One lysine stands out in this site: it sits on a helix, directly after a glutamate, so a binder meets opposite charges side by side. The target is a bacterial DUF6922 domain-containing protein, and the binder is an antibody Fv made of a VH and a VL chain. Every structure and every binding outcome described here is computed, and nothing has been measured.

Target sequence: MDKNLKILKELFWDYEWSSVLEKIDSPFVIARVLEIGDEEQVKTLEKAIGKRKVRRFLKKYGRRFLSEMSYNFWIYCYETNKKTQRSYIGNKRSFGRR

Starting VH and VL sequences: VH: EVQLQQSGAELVKPGASVKLSCTASGFTLTRYFIHWVKQRPEQGLEWIGRIFAMEDDTKYDPKFQGKATITADTSSNTAYLQLSSLTSEDTAVYYCAREGGNNYWGQGTTLTVSS VL: DIVLTQSQKFMSTSVGDRVSVTCKASQNVGDSLAWYQQKPGQSPKALIYSATNRYSGVPDRFTGSGSGTDFTLTISNVQSEDLAEYFCQQSYSLPRTFGGGTKLEIK

Structure prediction before any mutation:
């Protein structure tokens, strides 16, 4: 029951929302949000779990869990202290949601 | 096609242990939650627990702590349910089920505990 | 543990009828409720997730409704193949729990 995280729910159409909430700071959730989430969804995750956990994910799991494009984008953002915003139009991915 | 294929029926004596298997085909087991469910005619369906093998994350109903052990083998794409110190109360049909995407259930494994 | 109560253990109906199976949760589960069908001799099959959404391949005569504590599975235009037991299941909290089931018989 977390109303601040509700905007993330649509990214996990394929799982029970309670399973996602149990693992909100896990590599599973972080990867999905970074791979297919929009700017507001990524910011919401960061607010909930903190930037440090996202950086740790990228260092330990990023290459394995993310596409090459998403990994390179996010490692750049977090390693250079750049804002986590990205142009949704310029970075829009052709991604299947199966 | 997506399937969960469970091991065959078991007839075992009280006090023994048994290990039931659930093999995934058509998908990579580690990317999904695999649940185990016990079914008895009088007691209905009971959730035993689940595993998310990618993250080595296993959860149990407290009623099955010490009774059940859920594991997975990524190389064989198989989840396991081990039941220990068997009693007649463990006689049931056991199902595995996938969470993630569509919901798929195995065909069930009948366990009979009889002296 | 969250208790799910299906007060109707048995229901009889006729082909073409409309029938409703109810499920009451002991506490608010939001929309985290699923419906399953189990035909004789078969494993459970998921029908409805998130209280109201049909899984792919489920006929549109199966409709889930409700939220919070009171949930209903409605079967319109009942067919002979709908002879089964129907279970609700909550996924709001661990342990996941099931309703006691409702056996639907066709007269």
């Amino acid at each position: 029951m977390d109303k601040n995280l509700k905007i993330l729910k649509e990214l996990f159409w394929d799982y029970e929302w309670s399973s996602v909430l149990e693992k909100i700071d896990s590599p599973f959730v972080i990867a999905r949000v970074l791979e297919i989430g929009d700017e507001e969804q990524v910011k919401t995750l960061e607010k909930a779990i903190g930037k440090r956990k996202v950086r740790r994910f990228l260092k330990k799991y990023g290459r394995r869990f993310l596409s090459e494009m998403s990994y390179n984008f996010w490692i750049y953002c977090y390693e250079t202290n750049k804002k986590t915003q990205r142009s949704y139009i310029g970075n829009k991915r052709s991604f299947g949601r199966r | 096609e997506v399937q969960l294929q469970q091991s065959g029926a078991e007839l075992v004596k009280p006090g023994a242990s048994v290990k039931l298997s659930c093999t995934a085909s058509g998908f990579t087991l580690t990317r999904y939650f695999i649940h185990w469910v016990k079914q008895r005619p009088e007691q209905g369906l009971e959730w035993i627990g689940r595993i998310f093998a990618m993250e080595d994350d296993t959860k149990y109903d407290p009623k099955f702590q010490g009774k059940a052990t859920i594991t997975a083998d990524t190389s064989s794409n198989t989840a396991y349910l081990q039941l220990s110190s068997l009693t007649s109360e463990d006689t049931a049909v056991y199902y595995c089920a996938r969470e993630g995407g569509n919901n798929y259930w195995g065909q069930g494994t009948t366990l009979t505990v009889s002296s | 543990d969250i208790v799910l109560t299906q007060s109707q253990k048995f229901m009889s109906t006729s082909v073409g009828d409309r029938v409703s199976v109810t499920c009451k949760a002991s506490q608010n589960v939001g929309d985290s409720l699923a419906w399953y069908q189990q035909k004789p001799g078969q494993s459970p099959k998921a029908l409805i997730y998130s209280a109201t959404n049909r899984y792919s391949g489920v006929p549109d005569r199966f409709t889930g409704s409700g939220s919070g504590t009171d949930f209903t599975l409605t079967i319109s235009n009942v067919q002979s193949e709908d002879l089964a037991e129907y279970f609700c299941q909550q996924s709001y909290s661990l342990p996941r729990t099931f309703g006691g089931g409702t056996k639907l018989e066709i007269k």

Residues are numbered sequentially along each chain shown. The distinctive lysine is target Lys23, and its neighbour is Glu22. In the starting model, VH Glu55 and Asp57 form salt bridges with Lys23, while VH Phe33 and Phe52 lie against Lys23 and Phe28. VH Arg50 pairs with Glu22. On the other chain, VL Asp31 pairs with Lys9, VL Ser91 hydrogen-bonds to Glu16, and VL Arg96 hydrogen-bonds to Ser19. Near the target's end lie two arginines, Arg97 and Arg98.

In each round, mutations are made to the parent sequence, which is the best design so far. A variant becomes the new parent only if it is predicted to bind better. Try to answer each question before reading on.

Describe the predicted binding consequence of the VL Gly30Asp + VL Ser56Ala variant.

Result: Improvement, and a large one by prediction; this variant becomes the parent sequence. Position 30 is in CDR-L1 and position 56 in CDR-L2, and neither original residue has a steady target contact. Asp30 now comes loosely near Lys6, and Ala56 near Arg97. Elsewhere, the backbone of VH Asn102 bonds to the backbone of Arg98, its side chain rests on that arginine, and VL Tyr49 hydrogen-bonds to the backbone of Arg97. A negative charge near Lys6 plausibly helps, but the two mutations are not separated.

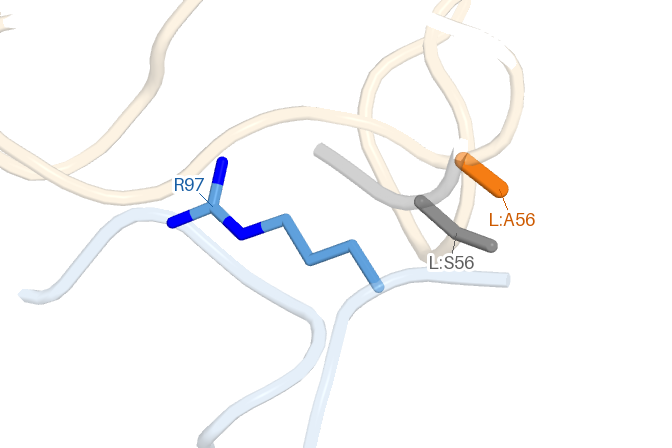
VL Ser56Ala beside target Arg97, with the old side chain in gray, the new one in orange and the target residue in blue. These views use one predicted model apiece and draw its polar contacts as dashes; the description keeps to bonds found in a majority of the models.

Does VH Arg31Ser + VL Ala56Thr confer improved predicted recognition of the target?

Result: No, predicted recognition worsens, and the parent sequence stays. In CDR-H1, residue 31 bonds to Tyr15 through its backbone, and serine keeps that bond. In CDR-L2, Thr56 even gains a side-chain hydrogen bond to the backbone of Arg97. Against this, VH Glu55 loses its hydrogen bond to the backbone of Phe28. These contacts only partly account for the decline, and neither mutation can be singled out.

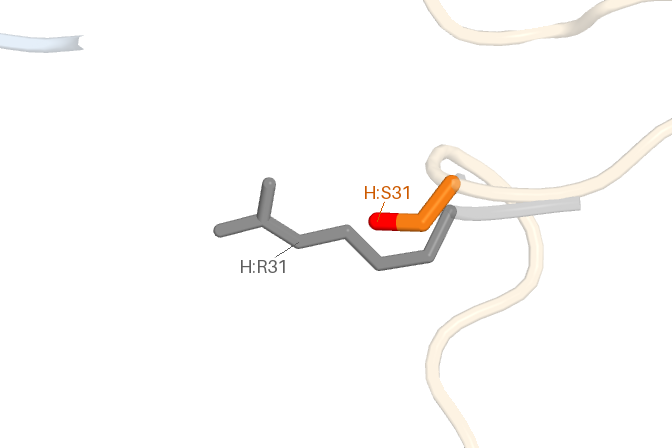
VH Arg31Ser, where no target residue is close enough to be drawn.

Should I expect VL Thr52Ser + VL Arg96Tyr to leave predicted binding to the target intact, or change it?

Result: Change it, much for the worse by prediction; the parent sequence stays. Residue 52, in CDR-L2, has no steady target contact before or after. In CDR-L3, Arg96 hydrogen-bonds to Ser19, and Tyr96 bonds to both Ser18 and Ser19. The new tyrosine therefore does not lack hydrogen bonds. What it lacks is positive charge, which may matter beside Glu16 and Glu22. VH Asp57 also ends up near Glu22, a like charge, and VL Leu94 loses its contact with that glutamate.

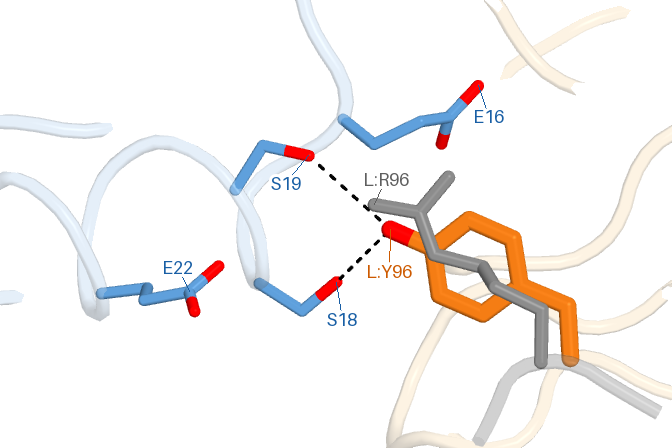
VL Arg96Tyr with target Glu16, Ser18, Ser19 and Glu22.

Describe the predicted binding consequence of the VH Gly100Pro + VL Tyr55Arg variant.

Result: Decline, and a steep one by prediction, so the parent sequence is kept. Gly100, in CDR-H3, passes close to Asp14 and Tyr15. Tyr55, in CDR-L2, hydrogen-bonds to Arg97 and lies against it. The variant has no reliable modelled placement, so its new contacts cannot be read. Arginine at 55 would bring positive charge towards a target arginine, a likely source of repulsion, though the proline may be equally responsible.

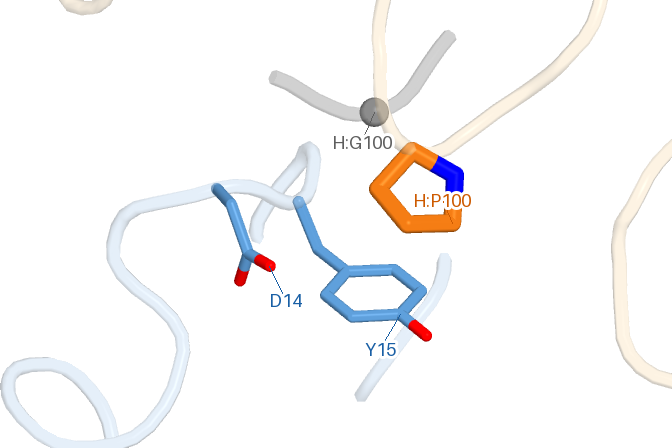
VH Gly100Pro with target Asp14 and Tyr15.

Does VH Phe52Trp + VL Leu94Glu confer improved predicted recognition of the target?

Result: No, predicted recognition worsens greatly, and the parent sequence stays. In CDR-H2, Trp52 still covers Lys23 and Phe28, as Phe52 does. In CDR-L3, Leu94 rests on Glu22, whereas Glu94 sets a second negative charge beside it; that repulsion is a plausible cause. VH Lys59 gains a salt bridge with Glu22, but VH Asn102 loses both its contacts with Arg98, and VH Glu55 loses its bond to the backbone of Phe28. The larger aromatic ring cannot be cleared of blame.

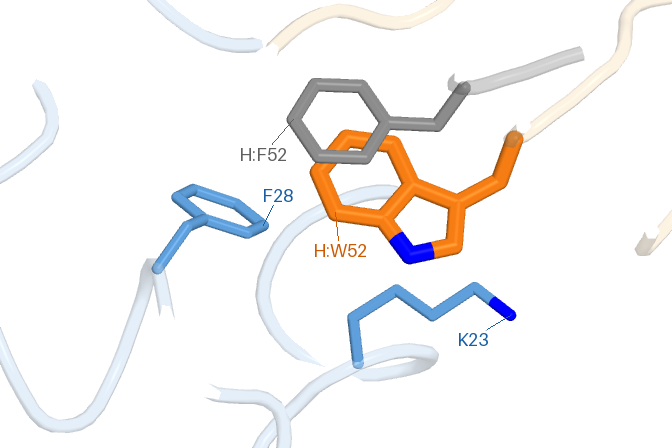
VH Phe52Trp with target Lys23 and Phe28.

Should I expect VH Gly100Phe + VL Arg96His to leave predicted binding to the target intact, or change it?

Result: Change it, much for the worse by prediction; the parent sequence remains. Gly100 has only slight contact with Asp14 and Tyr15, and Arg96 hydrogen-bonds to Ser19. The model gives no dependable placement for the variant, so the fate of these contacts is unknown. One inference is that a bulky side chain has little room at position 100, where glycine sits close to the target. The loss of Arg96 could contribute as well.

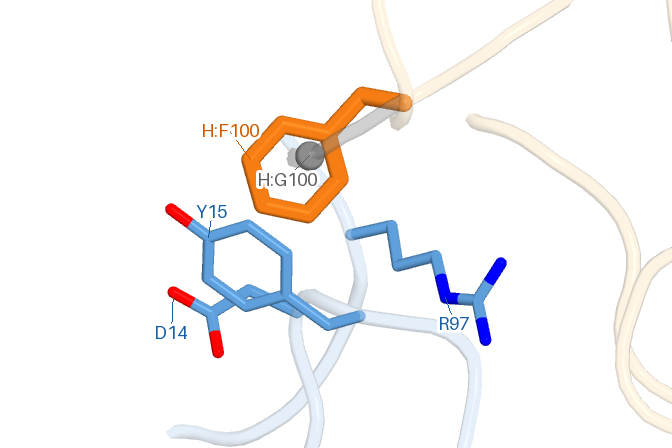
VH Gly100Phe laid onto the earlier design's pose, with target Asp14, Tyr15 and Arg97.

Describe the predicted binding consequence of the VH Asn102Asp + VL Asp30Tyr variant.

Result: Decline, again a large one by prediction, and the parent sequence stands. In CDR-H3, Asn102 holds Arg98 through a backbone-to-backbone hydrogen bond and side-chain contact; Asp102 has no steady contact. In CDR-L1, Tyr30 also loses the loose approach to Lys6. VL Tyr49 and Tyr55 let go of Arg97 too. A negative charge might be expected to suit the arginines, so charge alone does not explain this result.

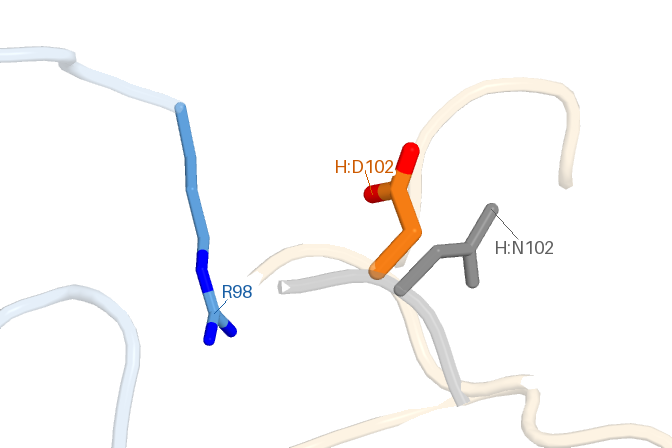
VH Asn102Asp with target Arg98.

Does VH Gly101Lys + VH Asn102Asp confer improved predicted recognition of the target?

Result: No, predicted recognition worsens, so the parent sequence is retained. Both residues are in CDR-H3. Gly101 shares a backbone-to-backbone hydrogen bond with Asp14, but Lys101 only skims Trp13 and Asp14. Asp102 again holds nothing steadily. VL Arg96 gains a salt bridge with Glu16, yet VL Asp31 loses its own with Lys9, and VH Met54 comes away from Phe65. The lost backbone bonds are a reasonable explanation, shared between two mutations.

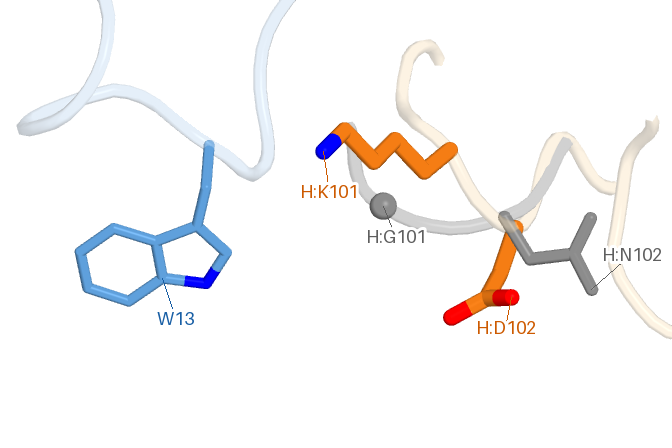
VH Gly101Lys + VH Asn102Asp near target Trp13, with the old binder laid onto the new pose.

Should I expect VH Gly100Trp + VL Ala56Ser to leave predicted binding to the target intact, or change it?

Result: Change it, much for the worse by prediction; the parent sequence is unchanged. Gly100 lies near Asp14 and Tyr15, and Ala56 near Arg97, both with slight contact. No trustworthy arrangement emerges for the variant. Tryptophan is far larger than glycine, so crowding is a fair inference. Ser56 merely restores the starting residue, but its share of the loss is not isolated.

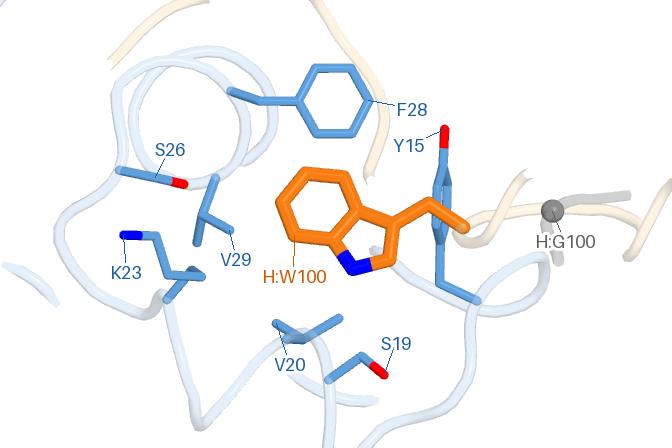
VH Gly100Trp with target Tyr15, Ser19, Val20, Lys23, Ser26, Phe28 and Val29.

Describe the predicted binding consequence of the VH Phe52Arg + VH Arg98Lys variant.

Result: Decline, and a large one by prediction, leaving the parent sequence in place. Phe52 lies against target Lys23 and Phe28, while VH Arg98, in CDR-H3, has only marginal contact with the target's own Arg98. The variant's modelled position is too uncertain to read. Arg52 would swap an aromatic surface for a positive charge near Lys23, which probably repels. VH Arg98Lys keeps its charge, but its effect is not tested alone.

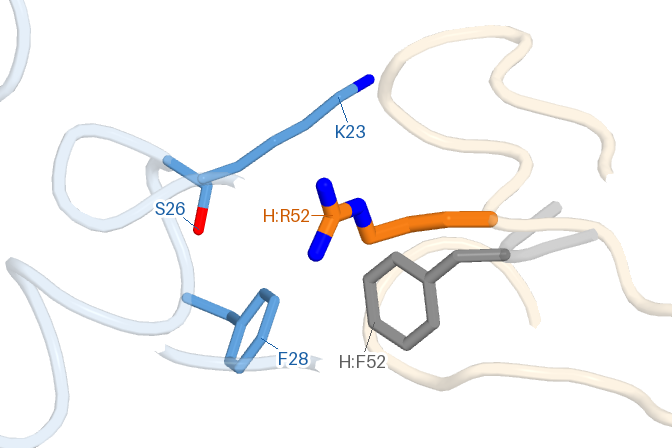
VH Phe52Arg with target Lys23, Ser26 and Phe28.

Does VH Gly101Lys + VL Asp30Gly confer improved predicted recognition of the target?

Result: No, predicted recognition worsens, and the parent sequence stays. Lys101 now lies against Trp13, but the backbone bond from Gly101 to Asp14 is gone. Gly30 gives up the approach to Lys6. VH Asn102 loses its hold on Arg98, and VH Glu99 comes near Glu16, a like charge. VL Arg96 gains a salt bridge with Glu16, which evidently does not compensate in the prediction. Losing Asp30's negative charge may add to the harm.

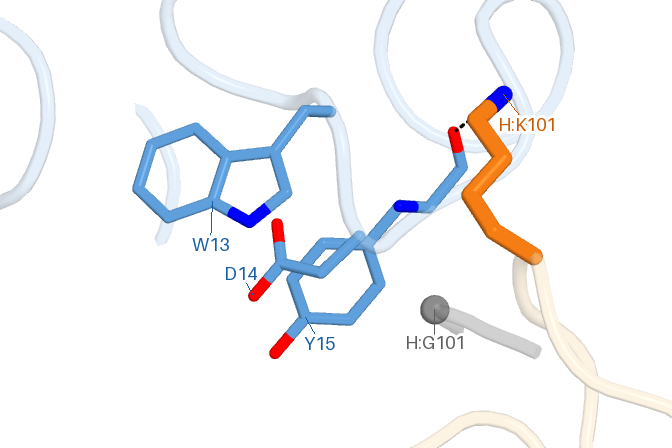
VH Gly101Lys with target Trp13, Asp14 and Tyr15, with the old binder laid onto the new pose.

Should I expect VH Asn102Asp + VL Tyr92Gly to leave predicted binding to the target intact, or change it?

Result: Change it, much for the worse by prediction; the parent sequence holds. Asp102 once more lacks the contacts that Asn102 makes with Arg98. In CDR-L3, residue 92 stays just within reach of Ser18 as either tyrosine or glycine. VL Tyr55 also loses its hydrogen bond to Arg97. The loosened grip on the two arginines fits the decline, although removing the large Tyr92 side chain may matter in ways these contacts do not show.

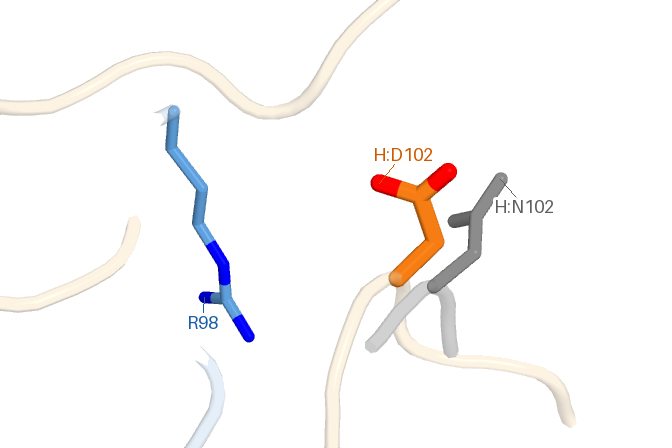
VH Asn102Asp with target Arg98.

Describe the predicted binding consequence of the VH Phe52Val + VL Asp31Asn variant.

Result: Decline, large by prediction, with the parent sequence kept. Phe52 covers Lys23 and Phe28, and Asp31, in CDR-L1, forms a salt bridge with Lys9. No confident contacts can be assigned to the variant. Asparagine is neutral and cannot form that salt bridge, which is one likely cost. Valine is also smaller than phenylalanine and not aromatic, so the blame stays divided.

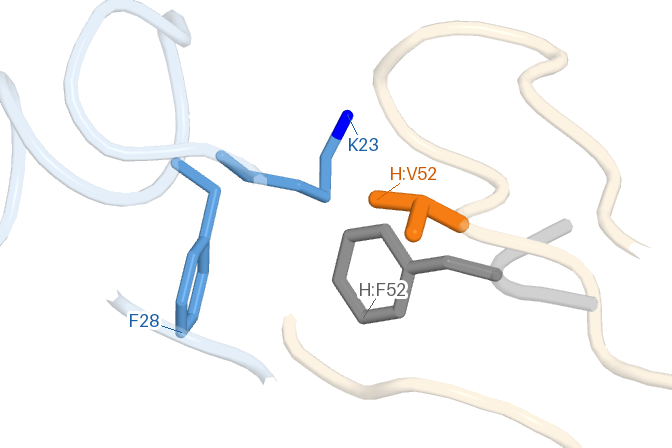
VH Phe52Val with target Lys23 and Phe28.

Does VH Met54Leu + VH Asn102His confer improved predicted recognition of the target?

Result: Yes, predicted recognition improves plainly, and this variant becomes the new parent sequence. In CDR-H2, Leu54 rests on Phe65 just as Met54 does. In CDR-H3, His102 makes its backbone-to-backbone hydrogen bond with Arg97 instead of Arg98. VL Tyr49 and Tyr55 shift the other way, giving up their contacts with Arg97 to lie against Arg98. Contacts are exchanged more than added, so they do not fully explain the gain, nor show which mutation brings it.

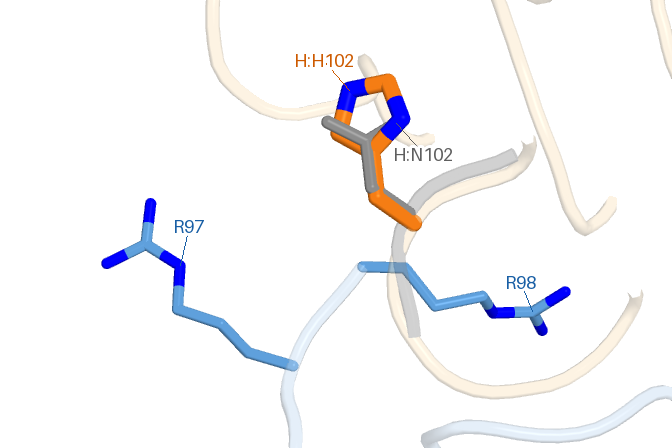
VH Asn102His with target Arg97 and Arg98.

Should I expect VH Gly101His + VL Leu94Val to leave predicted binding to the target intact, or change it?

Result: Change it, much for the worse by prediction; the parent sequence remains. His101 gains a side-chain hydrogen bond to the backbone of Trp13 and rests on Trp13 and Asp14, but Gly101's backbone bond to Asp14 is lost. Val94, smaller than leucine, only grazes Glu22. Across the interface, VL Asp30 loses a salt bridge with Lys6, and VL Tyr49 and Tyr55 leave Arg98. The new local contacts seem to cost more than they return.

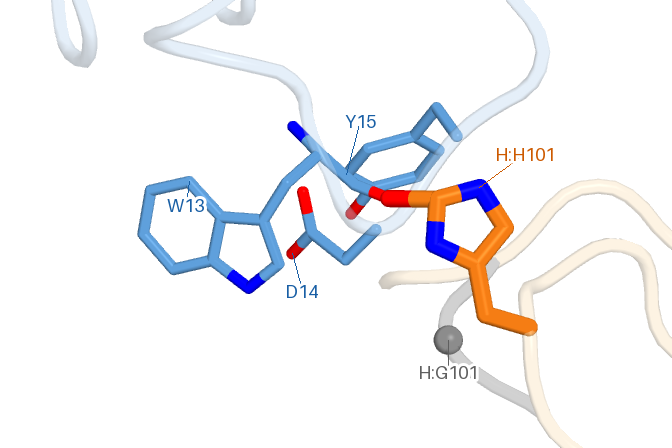
VH Gly101His with target Trp13, Asp14 and Tyr15, with the old binder laid onto the new pose.

Describe the predicted binding consequence of the VH Gly101Lys + VH His102Asn variant.

Result: Decline, and a large one by prediction, so the parent sequence stays. Lys101 makes only slight contact with Trp13 and Asp14 and lacks glycine's backbone bond to Asp14. Asn102, the earlier residue, has no steady contact here, so the bond to Arg97 goes too. VH Leu54 leaves Phe65, VL Asp30 loses Lys6, and VL Tyr49 leaves Arg98. Losing two adjacent backbone bonds is a plausible cause, but the mutations are not separated.

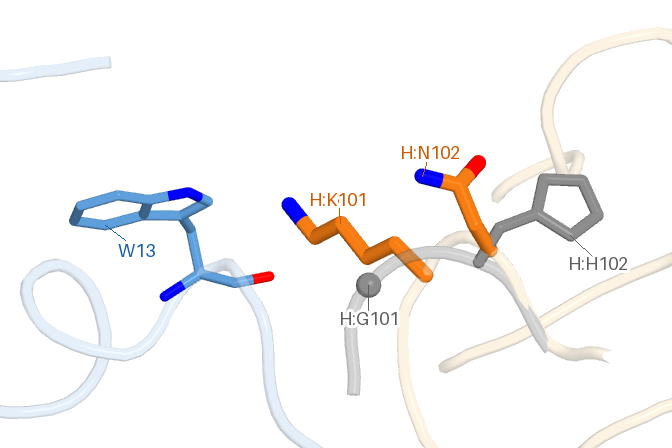
VH Gly101Lys + VH His102Asn near target Trp13, with the old binder laid onto the new pose.

The best design overall is therefore the parent sequence left standing, which carries VL Gly30Asp, VL Ser56Ala, VH Met54Leu and VH Asn102His. It is predicted to bind far better than the start, with moderate confidence in its modelled interface.

Final VH and VL sequences: VH: EVQLQQSGAELVKPGASVKLSCTASGFTLTRYFIHWVKQRPEQGLEWIGRIFALEDDTKYDPKFQGKATITADTSSNTAYLQLSSLTSEDTAVYYCAREGGHNYWGQGTTLTVSS VL: DIVLTQSQKFMSTSVGDRVSVTCKASQNVDDSLAWYQQKPGQSPKALIYSATNRYAGVPDRFTGSGSGTDFTLTISNVQSEDLAEYFCQQSYSLPRTFGGGTKLEIK

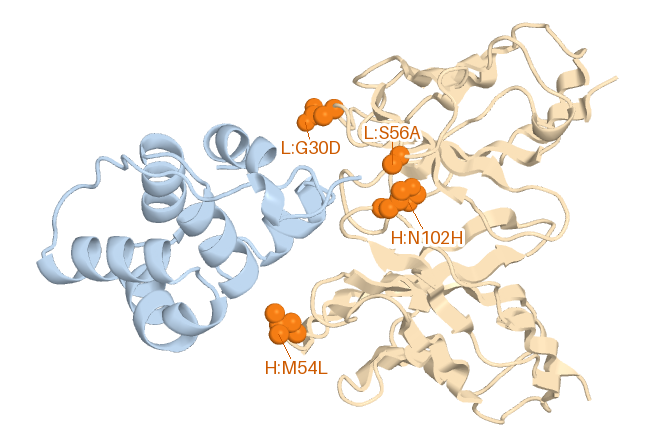
The whole final complex, with the target in pale blue, the binder in pale orange and the side chains that differ from the start as orange spheres.

What, then, does this target want from a binder? The predictions favor negative charge facing its lysines: VH Glu55 and Asp57 at Lys23, VL Asp31 at Lys9 and VL Asp30 at Lys6. They favor positive charge near its acids, with VH Arg50 at Glu22 and VL Arg96 close to Glu16. VH position 52 appears to want phenylalanine against Lys23 and Phe28, since tryptophan, arginine and valine all appear in failing variants. VL Leu94 suits Glu22 better than glutamate or valine seems to, and VL Tyr55 suits the arginine end.

In CDR-H3, keep glycine at VH 100 and 101: every larger residue tried there accompanies a predicted loss. At VH 102, histidine appears in an improved variant, while aspartate appears only in declines. Avoid like charges face to face, and do not trade a backbone bond for a new side-chain contact without good reason. Because mutations are always made in pairs, these remain leanings of the predictions, not proven rules for single positions.